# Designing a minibinder against hypoxanthine phosphoribosyltransferase

Target, hypoxanthine phosphoribosyltransferase: MKERVEVMISADAISKRLEEMAEQIYEDFGGEQVELVCVLKGAVMTLTELSKRLKMPVTMSFMDVSSYGNGTESSGKIKILRDLDEDISGKNVLLIEDIIDSGRTLSHLRDLLLKREPKSFKICTLLDKPDRRVADVPVDYVGFTIPDAFVVGYGLDYAQRYRNLNYVGILHFDEA

Starting binder: DKFVEKFLKNIDDKELEEILKNMSEEELKKLFPKFLSALQKNHDFSEEEKSKIYDFLDIIKARIREYEQ

The predicted pose of the binder on its target:
Amino acid sequence: MKERVEVMISADAISKRLEEMAEQIYEDFGGEQVELVCVLKGAVMTLTELSKRLKMPVTMSFMDVSSYGNGTESSGKIKILRDLDEDISGKNVLLIEDIIDSGRTLSHLRDLLLKREPKSFKICTLLDKPDRRVADVPVDYVGFTIPDAFVVGYGLDYAQRYRNLNYVGILHFDEA
Amino acid sequence: DKFVEKFLKNIDDKELEEILKNMSEEELKKLFPKFLSALQKNHDFSEEEKSKIYDFLDIIKARIREYEQ
């Protein structure tokens, strides 16, 4: 089978949407400093491009988590592969994810980070697949709402490929 | 497509997770295209069946990532 990527969301559309979200984030935080918490690896492109458009002081922290630790999704457990280097207590935190679909992993991560007592906590995702949602987690900023499709690009991958596309696309496997 | 339909009908979620847990990276990379292609080409799947296929694709993707260094 031959791999093919169909453009779903263009680079220009993403750029415009990130500008809109950055403006709203600036207003919502009152221009105060924000700690951007990036979930590796998928959110890296969104983090870097969003941060360039934010007008308040920003700092960045990175964590790496696994959504699949022991073979059960019903548990909702995450495994922290690399935790944040610094304490987020008392900080304005904006969690950056590439996509929310079921919401189970994101809900668990939200609960974990809230226990660290940030001053404020908000969530931004580039993509939202609400038809897959099973956990009620508030996402404060959504780039794009998409249908059920397997997407790659802008940090999202298949087998580590396609992360560097400057757009979001639907992955297809066609007959060769 | 018929392979995916037969596989999903005959194996419950627990059995499938156990089978996927024991597959090699190469086997998983062969399996992922079959499930995704079936989902994209066959519009006869129920919403429950589509949800099950997406769940399996997520598991396969996670398993492939465990092998990557």

All structures and binding effects described here are computed predictions, not laboratory measurements.

## Helix 3 and the start of helix 4

The first mutant carries S37->I in the binder's helix 3, where serine packs against target M1. The modelled interaction gets weaker. Isoleucine keeps M1 and reaches target F173, so an added hydrophobic contact is no guarantee of improvement. Binder L36 loses target F150, suggesting that the extra bulk disturbs nearby packing.

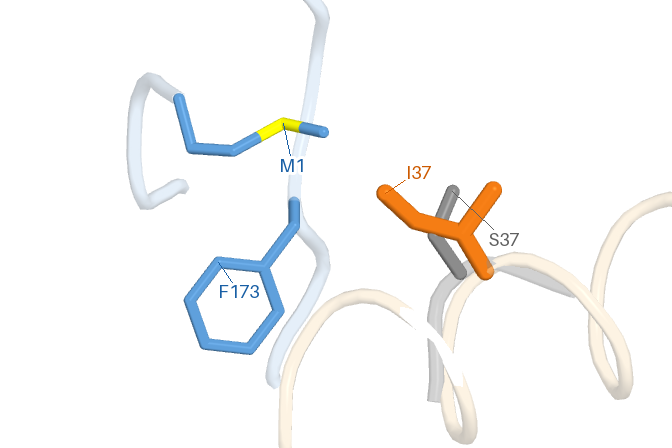
S37->I near target M1 and F173, with the old side chain gray, the new one orange and target residues blue. Each close-up shows one of several predicted models, with close polar atoms joined by dashes; the text goes by what most predictions agree on, which may be fewer bonds.

In helix 4, S51->R replaces a serine whose backbone hydrogen-bonds to target R132. The substitution is predicted to be neutral. Arginine makes no persistent contact, which suggests that the hydrogen bond is dispensable. The starting design remains the template, the best design so far.

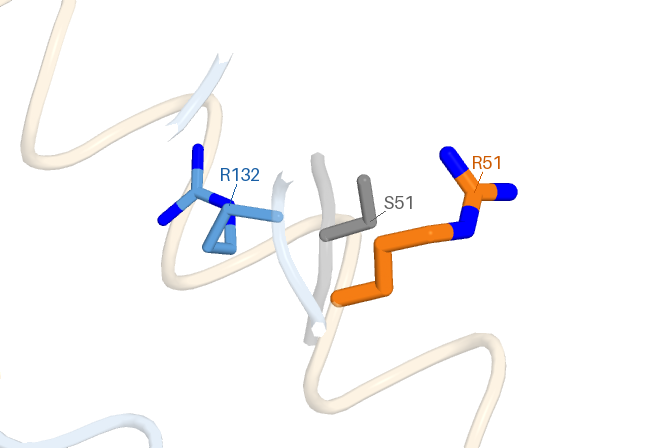
S51->R beside target R132.

L36->I alters a helix 3 leucine lying against target F150, L171 and F173. This mutant scores below the template. Isoleucine keeps the aromatic partners but misses L171, while binder Q40 gains a hydrogen bond to the F173 backbone. Branching close to the backbone may suit this helical position less well.

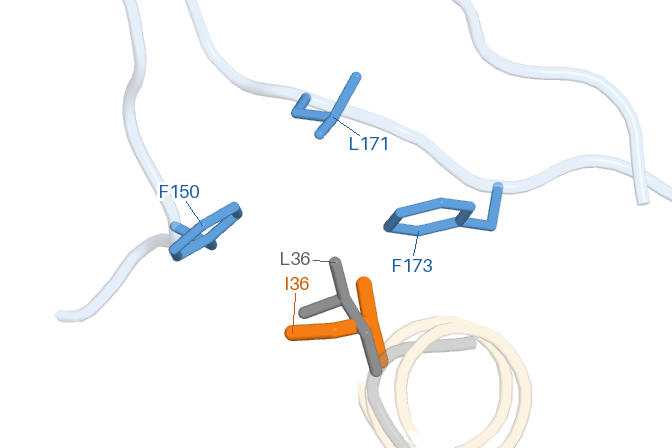
L36->I among target F150, L171 and F173.

Next comes F32->W + I64->L. Binder F32, in helix 3, nestles against target F150, Y158 and F173, while I64, in helix 4, rests on target Y158 and A159. Predicted binding weakens. Tryptophan retains the aromatic contacts, but leucine has no lasting partner. Either the larger ring or the lost packing could be responsible.

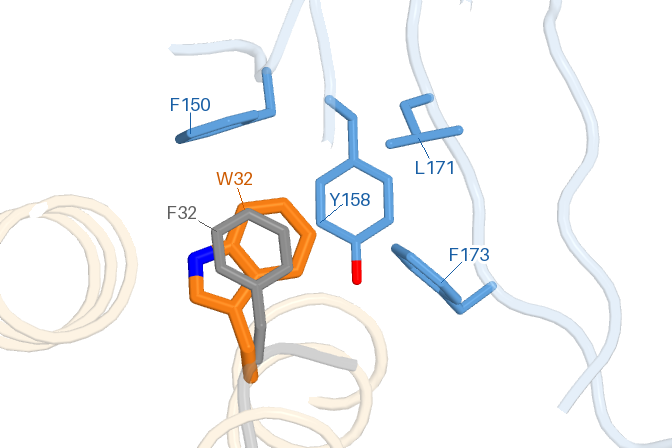
F32->W with target F150, Y158, L171 and F173.

P33->A exchanges a helix 3 proline that leans on target F173. The modelled interaction gets stronger, and this mutant becomes the template. Alanine still touches F173, so the contacts explain little. It plausibly makes a more regular helix, since proline lacks the backbone NH used in helical hydrogen bonds.

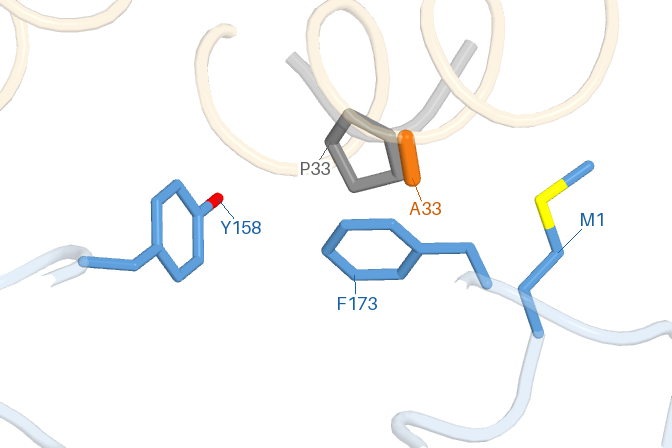
P33->A near target M1, Y158 and F173.

S37->I is now tried on this template, where the serine touches target M1 and hydrogen-bonds to the F173 backbone. The prediction is deleterious. Isoleucine packs on both residues but has no hydroxyl to offer. Its showing on both templates suggests that this spot prefers a small polar residue.

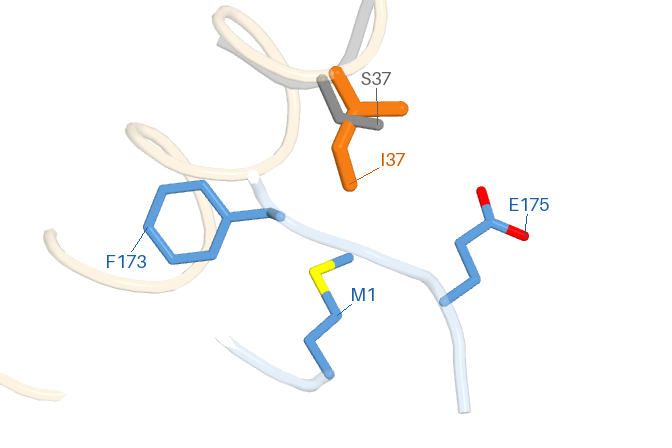
S37->I near target M1, F173 and E175.

## Helix 4 and the edges of helix 3

D55->H + E68->R changes two acidic residues of helix 4. D55 forms a salt bridge with target R132; E68 sits near target D157, packs on A159 and Q160, and hydrogen-bonds to Q160. Together they score below the template. Histidine only grazes target S74 and R132, and arginine keeps just the Q160 packing. The lost polar interactions are likely causes, though their shares cannot be separated.

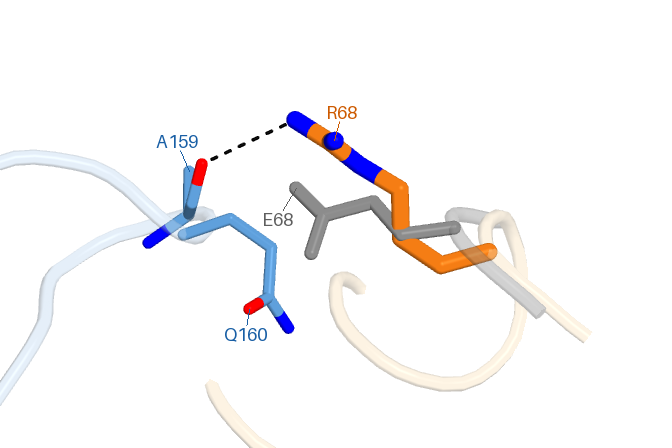
E68->R beside target A159 and Q160.

K34->Y concerns a helix 3 lysine that just brushes target M1. Predicted binding is essentially unchanged, and the template stays. Tyrosine is equally peripheral, which probably explains why such different chemistry matters so little.

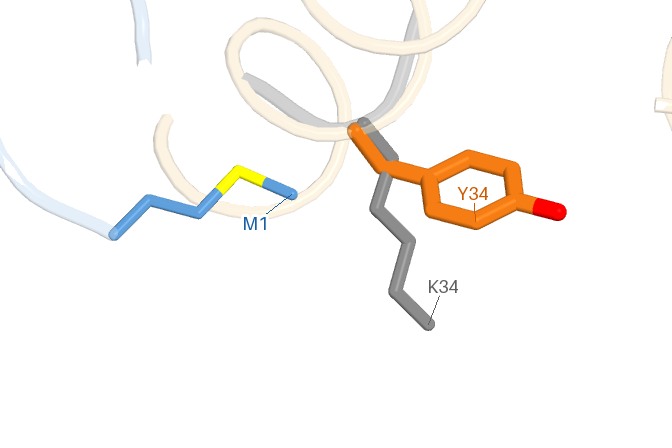
K34->Y near target M1.

K29->F + Y54->L + E68->L spans both helices. K29 skims target Y158 and A159, and E68 has its contacts around Q160. Y54 packs on target R132, D148 and A149 and hydrogen-bonds to the D148 backbone. The mutant scores far below the template. No reliable pose emerges; removing the well-connected tyrosine is a plausible cause, but no substitution is isolated.

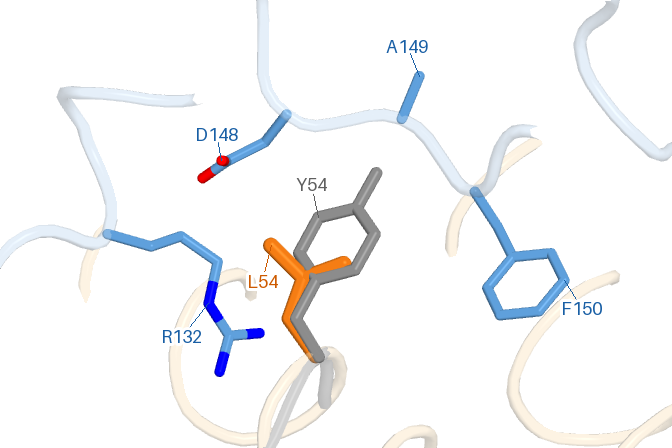
Y54->L, laid onto the earlier pose, with target R132, D148, A149 and F150.

## The face of helix 3

In L36->F + Q40->M, the outgoing leucine contacts target F150 and F173, while the glutamine hydrogen-bonds to the target's L171 backbone and lies against H172. The pair is predicted to be strongly deleterious. The binder's placement becomes uncertain. Phenylalanine may crowd the site, and methionine cannot reproduce the amide's hydrogen bonding.

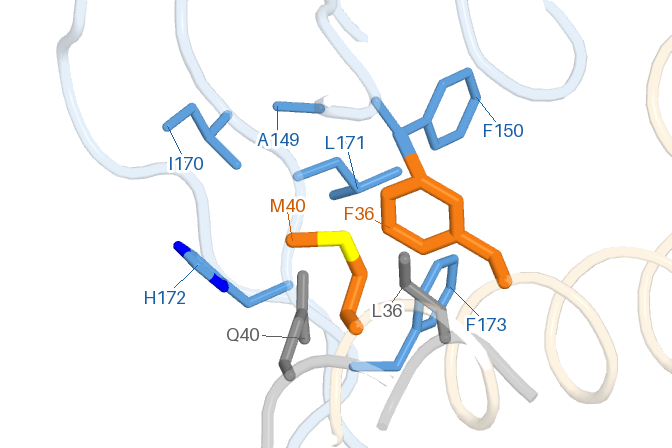
L36->F + Q40->M near target F150, L171, H172 and F173.

F32->V + K41->T replaces the ring that meets target F150, Y158 and F173, along with a lysine salt-bridged to target E175. The modelled interaction gets much weaker. The binder docks differently, with valine out of steady contact and the threonine backbone hydrogen-bonded to target D101. Valine may be too small to anchor the aromatic patch, although the lost salt bridge could also contribute.

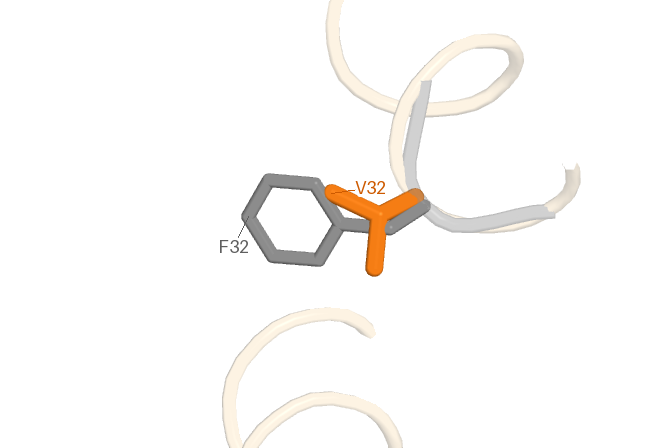
F32->V, with the old binder laid onto the new pose and no target residue close enough to draw.

## Around target D157, R132 and F173

The next mutant combines F7->L + S51->R + R65->D. F7, in helix 1, has no regular target partner, and S51 now only grazes target R132. R65, in helix 4, forms a salt bridge with target D157 but lies near the positive R163.

The combination is predicted to be beneficial and becomes the template. L7 stays out of contact, the R51 backbone hydrogen-bonds to R132, and D65 sits near the like-charged D157. Binder K61 trades a hydrogen bond to the D157 backbone for a salt bridge, and I64 regains target A159. These adjustments may outweigh the repulsion, but the cause is unresolved; S51->R alone was neutral on the starting design.

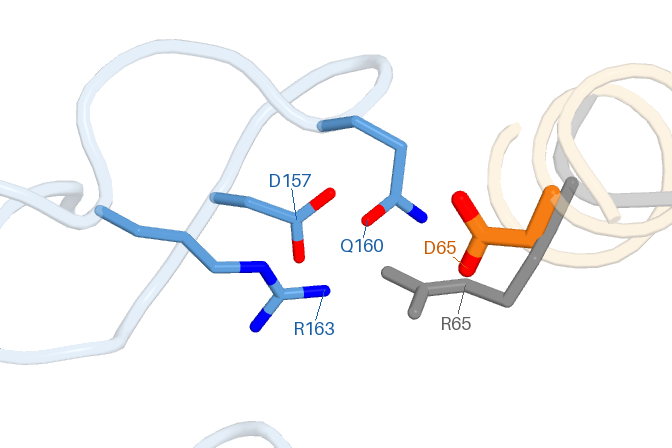
R65->D near target D157, Q160 and R163.

D58->Y + E68->Q removes two negative charges from helix 4. D58 pairs with target R132 while lying near the acidic D101, and E68 rests on target A159 and Q160. Modelled binding gets weaker. The pose changes, leaving tyrosine without a stable partner and glutamine against target E175. The contacts do not reveal what drives this move.

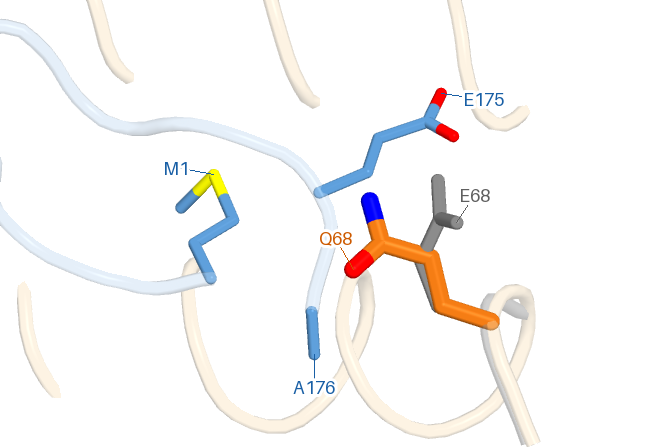
E68->Q, with the old binder laid onto the new pose, near target M1, E175 and A176.

L39->V + D58->Y changes the same aspartate, near target R132 and D101, together with a helix 3 leucine that has no consistent target contact. This mutant scores above the template and replaces it. Valine remains out of contact, while tyrosine hydrogen-bonds to target K129 and D148 and packs on R132 and F150. Its ring and hydroxyl seem to suit this mixed surface, and the repulsion from D101 is gone. Yet the preceding mutant also carried Y58, so any benefit appears to depend on the accompanying substitutions.

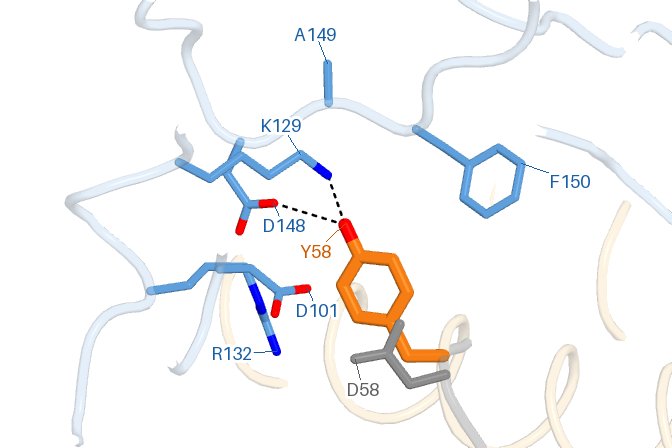
D58->Y among target D101, K129, R132, D148, A149 and F150.

A33->K puts a long, charged side chain where the binder's alanine meets target F173. The result is strongly deleterious in the prediction. The binder shifts to another pose, and lysine finds no firm contact. This snug, nonpolar spot probably cannot accommodate its length and charge.

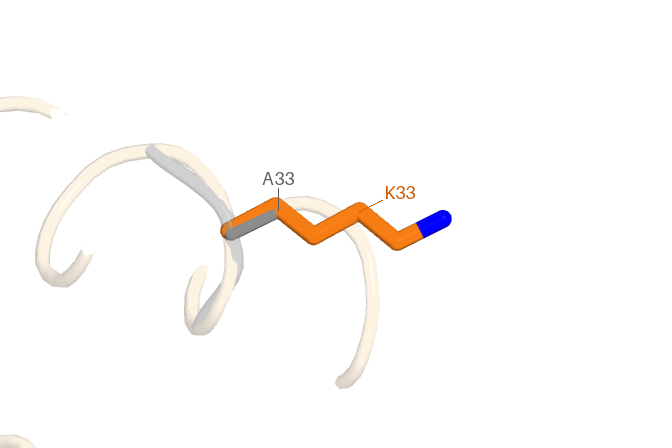
A33->K, with the old binder laid onto the new pose and no target residue within drawing range.

R63->Q + E68->Q alters a helix 4 arginine with no sustained target contact and the glutamate resting on target Q160. The mutant scores level with the template and is not carried forward. Q63 stays uninvolved, Q68 packs on target A159 and Q160, and binder Y58 loses its hydrogen bond to target D148. A negative charge at 68 seems unnecessary in this setting.

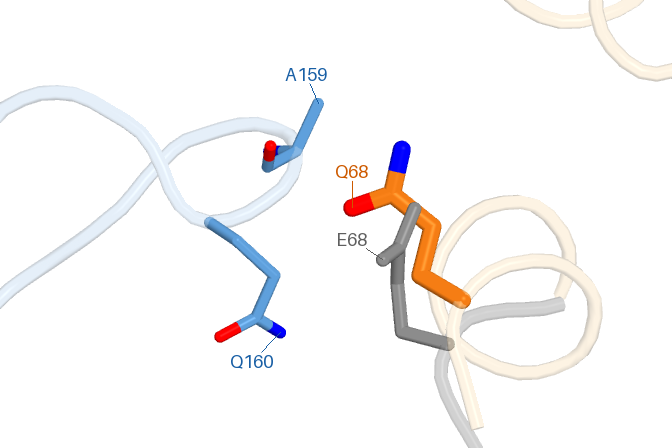
E68->Q beside target A159 and Q160.

## The whole interface

The best design carries F7->L + P33->A + L39->V + S51->R + D58->Y + R65->D. It scores far above the starting binder, with a confidently predicted interface.

Final binder: DKFVEKLLKNIDDKELEEILKNMSEEELKKLFAKFLSAVQKNHDFSEEEKRKIYDFLYIIKARIDEYEQ

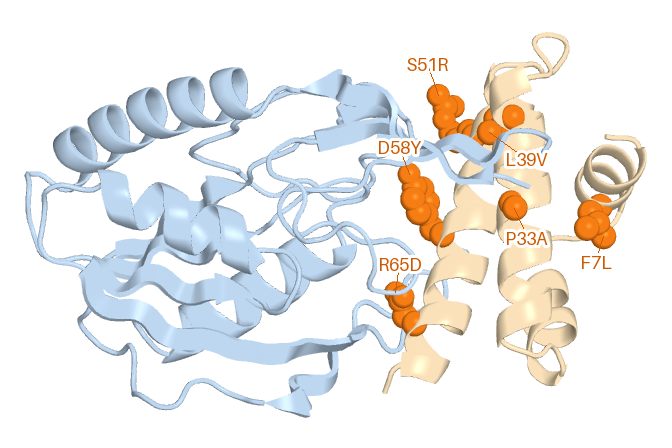
The final complex, with the target pale blue, the binder pale orange and side chains that differ from the start as orange spheres.

On helix 3, the predictions favor close nonpolar packing: F32 against target F150, Y158 and F173, a small A33 against F173, and L36 against L171 and F173. Beside these, they favor a small polar residue at 37, with Q40 hydrogen-bonding to the target's L171 backbone and H172.

On helix 4, the favored design places Y54 on target D148 and A149, and Y58 among K129, R132, D148 and F150. Acidic D55 pairs with target R132, basic K61 pairs with D157, and I64 covers Y158 and A159. Most of these preferences rest on combined substitutions or modelled contacts, so they are tentative.

The clearest things to avoid are lysine or proline at binder position 33 and isoleucine at 36 or 37. Combinations that replace F32, Q40 or Y54 are also disfavored, whereas positions 34 and 51 appear tolerant. Above all, the predictions favor preserving the fit against the target's aromatic patch and the polar contacts around it.